# An antibody against an S4 domain: charge, shape and packing

How does an antibody grip a surface where greasy side chains lie among both positive and negative charges? That is the problem at this site on the RNA-binding S4 domain-containing protein from Bacteroidota. All effects on binding described here, like the structures, are computed predictions rather than laboratory measurements.

Target: MEFQLNGQEYIQLNDLLKVLSLVGTGGEAKIRILEGEVFLNGEVCQVIRKKLREGDVVQLGEMEILISA

Starting antibody Fv: VH: EVQLVQSGAEVKKPGASVKVSCKASGYTFTDYRIHWVRQAPGQGLEWIGGIIPNYGLTKYRQKFQGRVTMTADTSTSTVYMELSSLRSEDTAVYYCARSKILEDEETRPIGLDVWGQGTLVTVSS VL: DVQVTQSPSSLSASVGDRVTITCRSSQSLTNDDGYTFLSWYLHKPGKAPQLLIYEASNRFSGVPDRFSGSGSGTDFTLTISSLQPEDFATYYCMQYNQFPYTFGQGTKVEIK

A model of the two together, with the target as the first chain:
């Protein structure tokens, strides 16, 4: 799966999960991040509002998201 | 003056349960996870689990899964840990401690910066 | 689970000695964002543990500068540059990169 920034410099991790409907709410996004379920570039990401930029790869469960321009 | 103040010592028989409280003051309670760590006599520190008070969201070390329950009352800024089916091996000093939730990239991961004074739980027949 | 192993398990030293304690993790604790999820604690009988070092190398507020931490990845060191009488205690490293959080087995520092 791919998410295009479309001229934005970045997207925050919690917002990405909401926008892609991988979670139902912002509170659910925060919970999934705080439980250690989200990986950024192969490593656990604990930062709720982590800024994601072109080339970043986010993994939640079996879903993998590439951030693109 | 950030403080975590725990309930007093407990003596229990095998098979009973114990509920230890941890009251927070001097900081924004919902900005922090509360952890429980114990030390049995002659042993090192052992992480039991943690709770995010605002959501009641818990994580437990596998060996305690099914015997431990952590809860929070945000109106009193208090976290509770209940350990059931007590055994003599559960005799220990139980500590609560806090860690900052990593809200953004400017929040640094400090670890367990403030600890409660400890609660001795003795399990004896 | 991430395992952390300390060395040595105990040591005896004199006031003024330089003391070095190591902690090794089964997985890297340093990520690409510059976060390092290793902390060091001091624990004396009858008292709560005290945070000394976080992010492997940062002294916590109020910790004397004779305490320093170093390392990255899987290998970490706590150094006490000149041991003082109040420094006899048990020292623990802890990884907090992922659940469950895990402590090293501890290093007991005894004053001769």
């Amino acid at each position: 799966m791919e998410f295009q920034l479309n001229g934005q410099e970045y997207i925050q991790l919690n917002d990405l999960l909401k926008v892609l409907s991988l979670v139902g709410t912002g509170g659910e996004a925060k919970i999934r991040i705080l439980e250690g379920e989200v990986f950024l570039n192969g490593e656990v990401c604990q930062v709720i509002r982590k800024k994601l930029r072109e080339g970043d790869v986010v993994q939640l469960g079996e879903m993998e998201i590439l951030i693109s321009a | 003056e950030v403080q975590l103040v725990q309930s007093g010592a407990e003596v229990k028989k095998p098979g009973a349960s114990v509920k230890v409280s941890c009251k927070a003051s001097g900081y924004t309670f919902t900005d922090y996870r509360i952890h429980w760590v114990r030390q049995a006599p002659g042993q090192g520190l052992e992480w039991i689990g943690g709770i995010i008070p605002n959501y009641g969201l818990t994580k437990y070390r596998q060996k305690f899964q099914g015997r431990v329950t952590m809860t929070a009352d945000t109106s009193t800024s208090t976290v509770y840990m209940e350990l059931s089916s007590l055994r003599s091996e559960d005799t220990a000093v139980y500590y609560c401690a806090r860690s900052k939730i990593l809200e953004d990239e400017e929040t640094r991961p400090i670890g367990l910066d403030v600890w409660g004074q400890g609660t001795l739980v003795t399990v004896s027949s | 689970d991430v395992q952390v192993t300390q060395s040595p398990s105990s040591l005896s030293a004199s006031v003024g000695d330089r003391v070095t304690i190591t902690c090794r993790s089964s997985q890297s604790l340093t990520n690409d964002d510059g976060y390092t999820f290793l902390s060091w604690y001091l624990h004396k009988p009858g008292k709560a543990p005290q945070l000394l070092i976080y992010e492997a190398s940062n002294r916590f507020s109020g910790v004397p500068d004779r305490f320093s931490g170093s390392g990255s990845g899987t290998d970490f060191t706590l150094t006490i540059s000149s041991l003082q009488p109040e420094d006899f205690a048990t020292y623990y490293c802890m990884q907090y990169n992922q659940f469950p959080y895990t402590f090293g087995q501890g290093t007991k520092v005894e004053i001769k």

Numbering runs sequentially along each chain. H: and L: mark the antibody's heavy and light chains, and target residues have no prefix. The site has a helical part, including Lys30, Ile31, Leu34 and Glu35, and loop residues between Glu43 and Lys51.

## CDR-H2, CDR-L1 and the approach to Val47

Problem 1. H:Thr58, in CDR-H2, makes no lasting target contact. Does H:p.Thr58Ala gain or lose predicted affinity against the start, our first running best?

Solution. Neither; predicted affinity is conserved. Alanine also stays clear of the target, which probably explains the tie. We keep threonine.

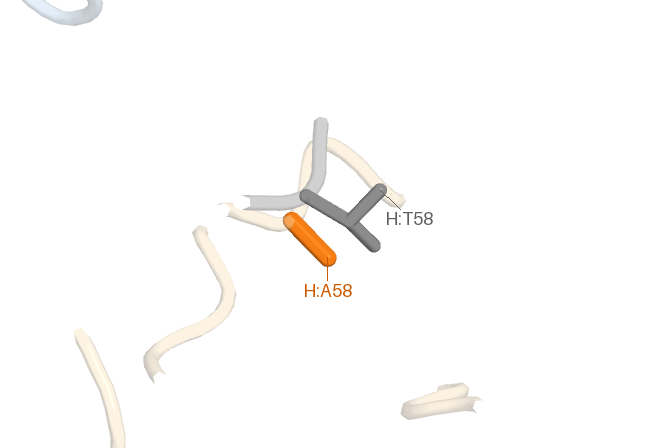
H:p.Thr58Ala has no target residue near enough to draw; close-ups show old side chains in gray, new ones in orange and target residues in blue. Here and below, any dashes link polar atoms that lie close in one sampled model; the description keeps to bonds found in a majority of the models.

Problem 2. L:Asp32, in CDR-L1, sits near the similarly charged Glu43. Should we expect L:p.Asp32Ser to be a downgrade?

Solution. No, a predicted upgrade, and the new running best. Serine hydrogen-bonds to Glu43, with a backbone bond as well. The likely benefit is that a small, neutral donor replaces repulsion between two acids.

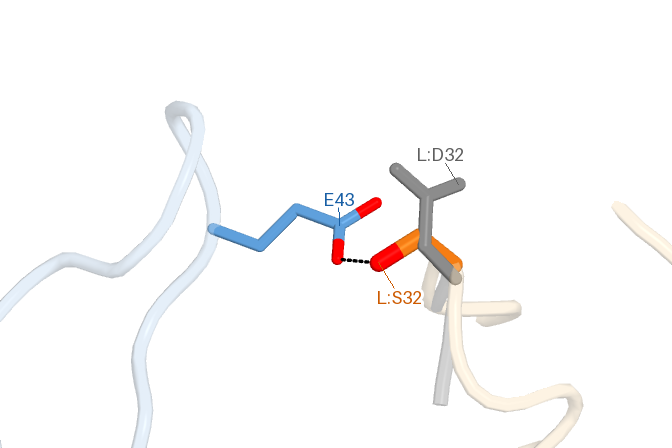
L:p.Asp32Ser is shown with target Glu43.

Problem 3. H:Leu102, in CDR-H3, rests against Val47 and shares a backbone hydrogen bond with Ile48, while L:Thr30 grazes Glu43. Up, down or flat: where does predicted binding go with H:p.Leu102Tyr plus L:p.Thr30Val?

Solution. Far down, and both are dropped. The antibody can no longer be placed reliably, so there are no new contacts to read. Tyrosine may be too bulky, but this trial cannot separate the mutations.

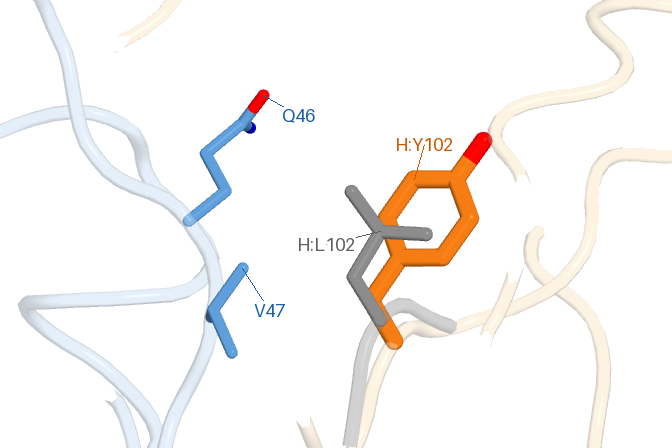
H:p.Leu102Tyr is shown with target Gln46 and Val47.

Problem 4. H:Ile52, in CDR-H2, leans on Leu34, and L:Ser32 bonds to Glu43. With H:p.Ile52Asn and L:p.Ser32Ile, is modelled binding increased, decreased or unchanged?

Solution. Greatly decreased, with no trustworthy model of the complex, so neither is kept. One mutation makes a greasy contact polar and the other makes a polar contact greasy; either could be responsible.

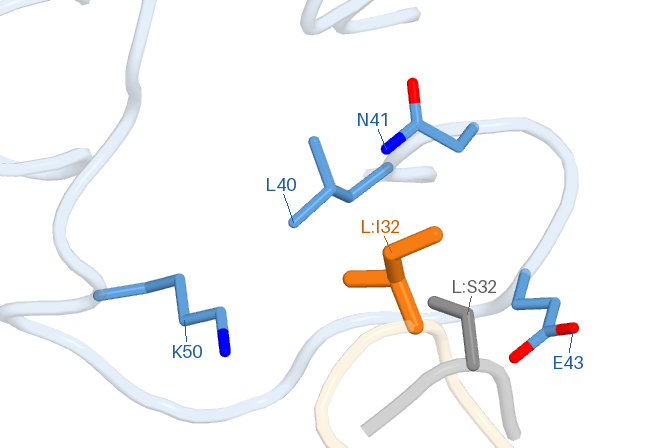
L:p.Ser32Ile appears with target Leu40, Asn41, Glu43 and Lys50.

Problem 5. H:Thr58 still lacks a stable contact. Does H:p.Thr58Ala, now alongside L:Ser32, retain, exceed or fall short of the running best's predicted binding?

Solution. It retains it. Alanine finds no partner, and although neighboring H:Lys59 gains a salt bridge to Glu35, the running best stands.

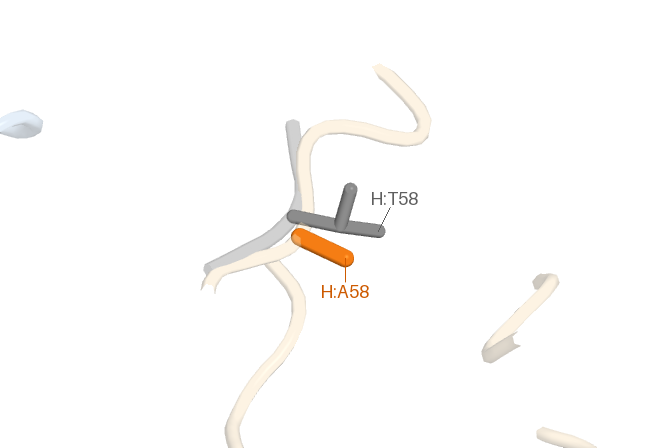
H:p.Thr58Ala appears with no target residue in range.

Problem 6. H:Leu57, in CDR-H2, lies against Ile31 and Glu35. Should we prioritize H:p.Leu57Ser when choosing binders to make?

Solution. Yes; predicted binding rises, and we carry it forward. Serine touches Glu35 and hydrogen-bonds to it, while H:Arg33 gains a hydrogen bond to Gln46. A hydroxyl probably suits the carboxylate of Glu35 better than a hydrocarbon does.

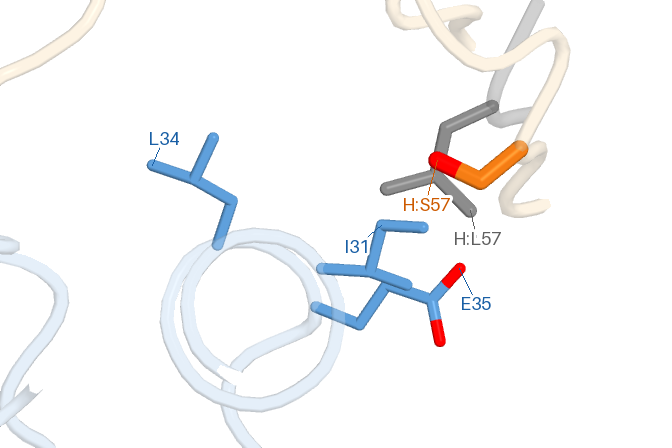
H:p.Leu57Ser is shown with target Ile31, Leu34 and Glu35.

## CDR-H3 along the target loop

Problem 7. H:Glu103 meets Arg49 through packing, a salt bridge and a backbone hydrogen bond. Does H:p.Glu103Asp gain or lose predicted affinity?

Solution. It loses predicted affinity, so glutamate stays. Aspartate preserves both bonds but not the packing. Its shorter side chain may hold the charge in a less comfortable place.

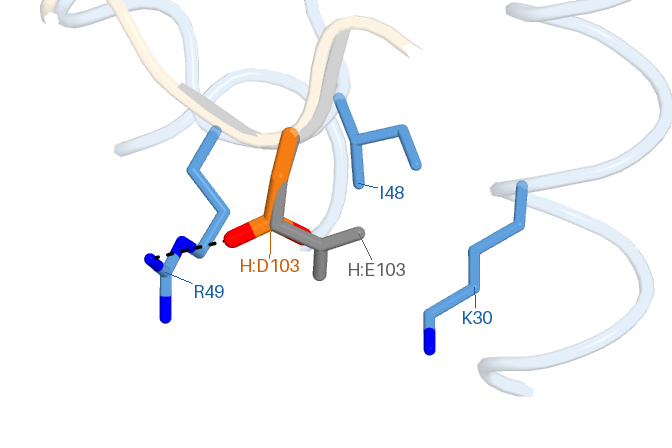
H:p.Glu103Asp is shown with target Lys30, Ile48 and Arg49.

Problem 8. Return to H:Leu102, which covers Val47 and bonds to the Ile48 backbone. Should H:p.Leu102Asp be considered a downgrade?

Solution. Yes, a large predicted downgrade, which we discard. Aspartate only brushes Leu34, Gln46, Val47 and Ile48. The backbone bond disappears, as does the bond from H:Arg33 to Gln46. A charge is probably costly against this nonpolar patch.

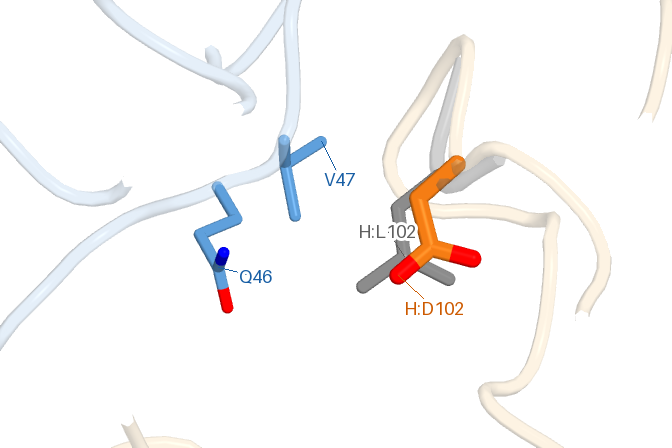
H:p.Leu102Asp appears with target Gln46 and Val47.

Problem 9. H:p.Leu102Ser replaces the same leucine over Val47 with a small, uncharged residue. Is predicted binding up, down or flat?

Solution. Far down, so leucine stays. Serine keeps the Val47 contact and the Ile48 bond, though H:Glu103 stops packing against Arg49. Those contacts hardly explain so large a fall; presumably leucine buries nonpolar surface that serine cannot.

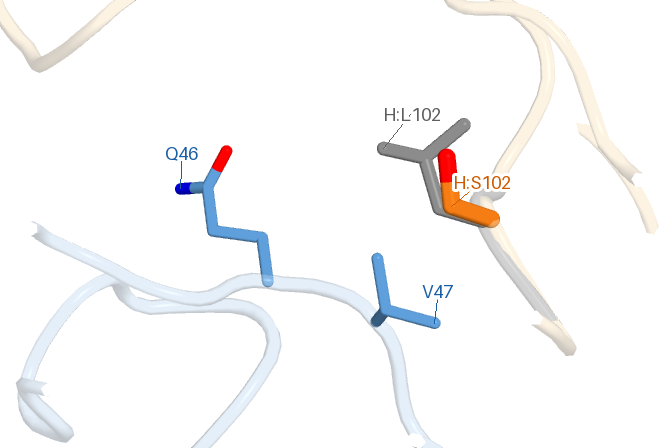
H:p.Leu102Ser appears with target Gln46 and Val47.

## The edge of CDR-H2

Problem 10. H:Asn54 has no consistent partner, and H:Thr58 now grazes Glu35. How would you classify computed binding after H:p.Asn54Glu plus H:p.Thr58Ala: increased, decreased or unchanged?

Solution. Increased, and both join the running best. The contacts do not say why: H:Glu54 has no firm partner here, H:Ala58 still grazes Glu35, and H:Glu103 loses its packing against Arg49. The earlier ties for alanine point toward the glutamate, but it is not tested alone.

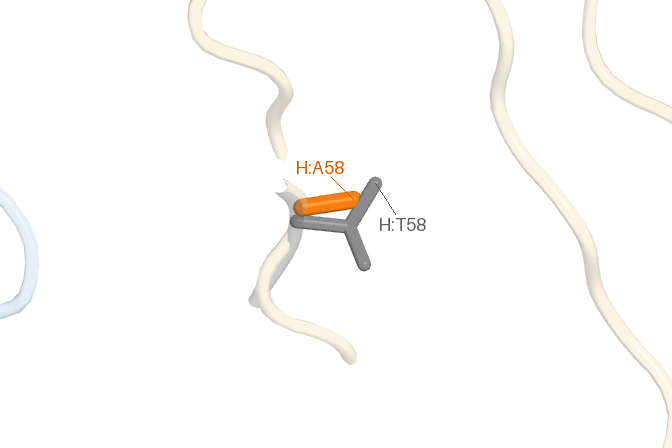
H:p.Thr58Ala is shown with no target residue close enough to include.

## The CDR-H3 acids facing Arg49 and Lys50

Problem 11. H:Glu103 now holds Arg49 by a salt bridge and a backbone bond. Does H:p.Glu103Asp retain, exceed or fall short of this running best's predicted binding?

Solution. It falls short and is set aside. Aspartate makes both interactions, so the contacts leave the loss unexplained, and lost packing cannot be the whole story at this position.

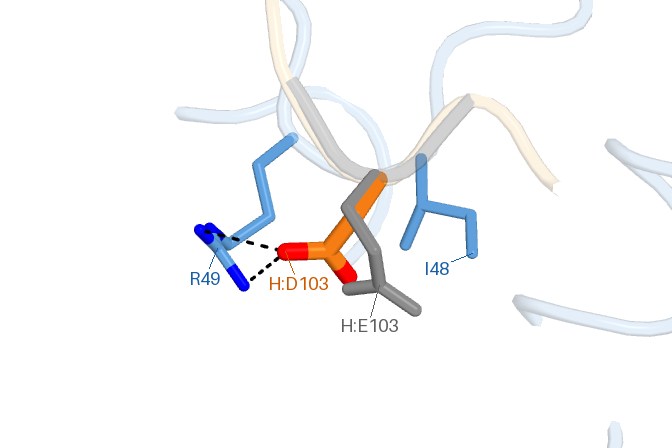
H:p.Glu103Asp is drawn with target Ile48 and Arg49.

Problem 12. H:p.Glu103Tyr replaces that acidic partner of Arg49 with an aromatic ring. Should we prioritize it?

Solution. No; predicted binding falls, and we move on without it. Tyrosine keeps the backbone bond and lies against Ile48, while L:Tyr35 reaches Val47. However, Arg49 loses its salt bridges to both H:103 and H:Asp104, along with its packing against the latter. Losing both bridges may outweigh the added contacts.

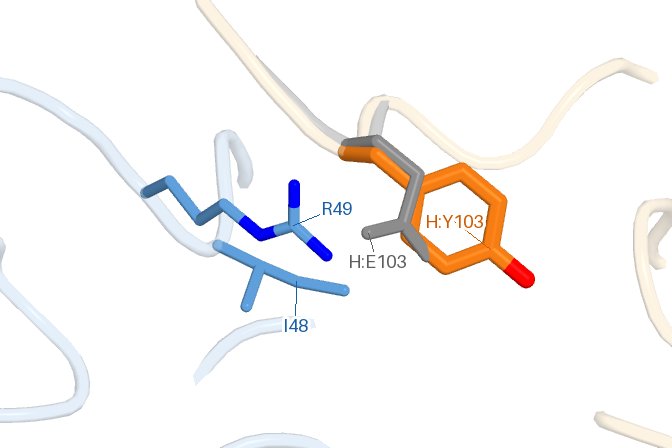
H:p.Glu103Tyr is drawn with target Ile48 and Arg49.

Problem 13. H:Glu103 still pairs with Arg49, and L:Asn31, in CDR-L1, lightly touches Glu43. Does H:p.Glu103Phe with L:p.Asn31Glu gain or lose predicted affinity?

Solution. Neither; it is conserved, and the running best stands. Phenylalanine keeps only the backbone bond, L:Tyr35 reaches Val47, and L:Glu31 presses against Glu43 despite their like charges. H:Asp104 loses packing against Arg49 but keeps its salt bridge, which may distinguish this from the tyrosine variant. The two mutations could also offset each other.

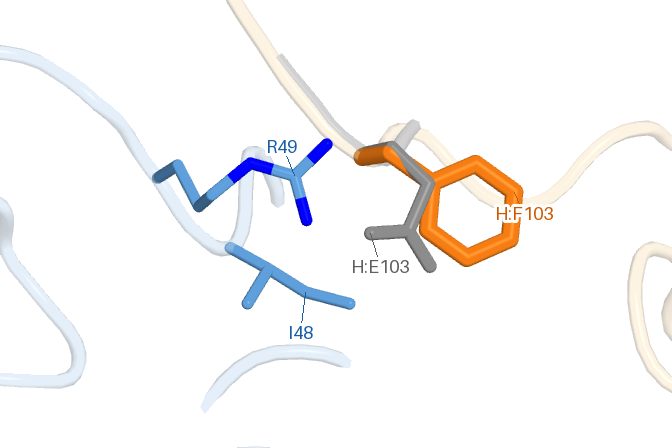
H:p.Glu103Phe is drawn with target Ile48 and Arg49.

Problem 14. H:Glu105 lies along Lys50 and Lys51, forming a salt bridge with the first and a hydrogen bond to the backbone of the second. Is H:p.Glu105Asp a predicted downgrade?

Solution. No, essentially a lateral move, and it is not adopted. Aspartate gives up only the packing against Lys51, suggesting that this contact matters little.

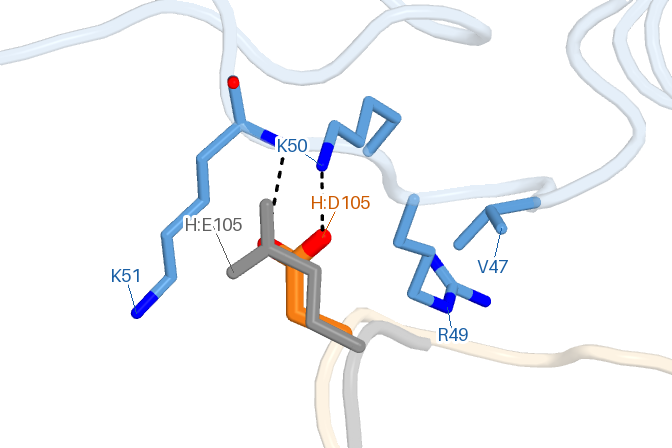
H:p.Glu105Asp appears with target Val47, Arg49, Lys50 and Lys51.

## Between the target's helical face and its loop

Problem 15. H:Arg33, in CDR-H1, rests on Leu34 and hydrogen-bonds to its backbone and to Gln46. Up, down or flat: what does H:p.Arg33Leu do to modelled binding?

Solution. Up, giving a new running best. Leucine itself only skims Leu34, but H:Ile52 now packs against Ile31 and Glu35, and H:Leu102 against Gln46. Removing a long, charged side chain plausibly lets these hydrophobic residues settle closer.

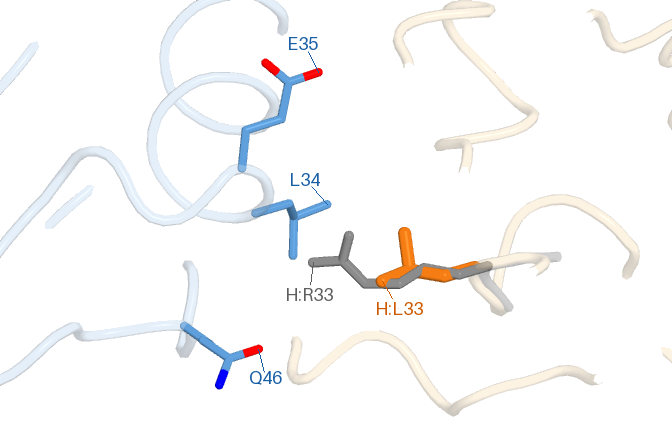
H:p.Arg33Leu is shown with target Leu34, Glu35 and Gln46.

Problem 16. H:Glu103 now forms salt bridges with both Lys30 and Arg49, besides its backbone bond to Arg49. Does H:p.Glu103Val leave predicted binding increased, decreased or unchanged?

Solution. Essentially unchanged, so glutamate remains. Valine keeps just the backbone bond, while H:Asp104 loses packing against Arg49 but retains its salt bridge. The charge at H:103 therefore appears dispensable in this setting.

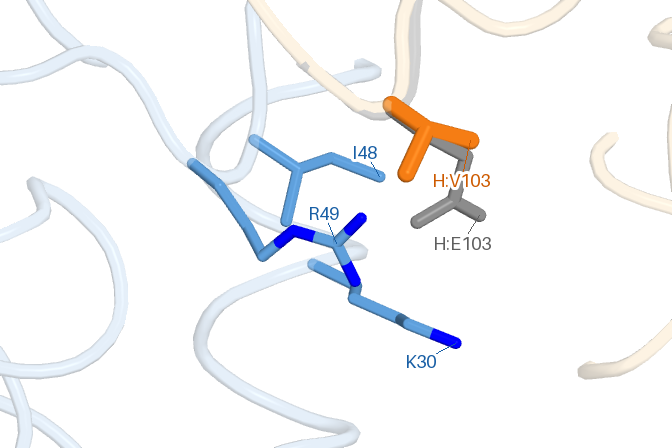
H:p.Glu103Val is shown with target Lys30, Ile48 and Arg49.

## The whole interface

The best design overall comes from trial 15 and carries H:p.Arg33Leu, H:p.Asn54Glu, H:p.Leu57Ser, H:p.Thr58Ala and L:p.Asp32Ser. It is predicted to bind far better than the start, with a confidently modelled interface.

Final design: VH: EVQLVQSGAEVKKPGASVKVSCKASGYTFTDYLIHWVRQAPGQGLEWIGGIIPEYGSAKYRQKFQGRVTMTADTSTSTVYMELSSLRSEDTAVYYCARSKILEDEETRPIGLDVWGQGTLVTVSS VL: DVQVTQSPSSLSASVGDRVTITCRSSQSLTNSDGYTFLSWYLHKPGKAPQLLIYEASNRFSGVPDRFSGSGSGTDFTLTISSLQPEDFATYYCMQYNQFPYTFGQGTKVEIK

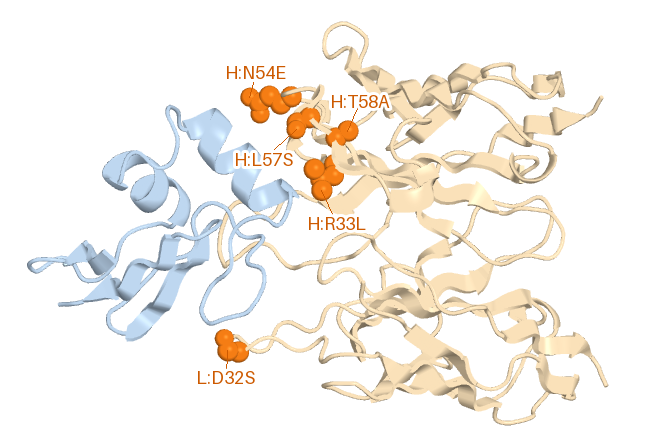
The final complex shows the target in pale blue and the binder in pale orange, with side chains that differ from the start as orange spheres.

What, then, does this target want? Along its loop, the predictions favor a CDR-H3 that pairs with the backbone of Ile48 and Arg49 and places leucine at H:102 over Val47. Acids at H:104, H:105 and L:33 meet Arg49 and Lys50, and either acid serves at H:105. At H:103, glutamate and valine fare alike, and phenylalanine is tolerated in the one pairing tried.

On the helical face, the favored design covers Ile31 and Leu34 with the hydrophobic side chains of H:Ile52, H:Tyr55 and H:Ile101, with leucine preferred to arginine at H:33. H:Glu54 forms a salt bridge with Lys30 in the final model. For the target's acids, the predictions favor small hydrogen-bond donors: serine at H:57 for Glu35 and at L:32 for Glu43.

They disfavor aspartate at L:32, aspartate or tyrosine at H:103 and, most strongly among single mutations, a small polar or acidic residue at H:102.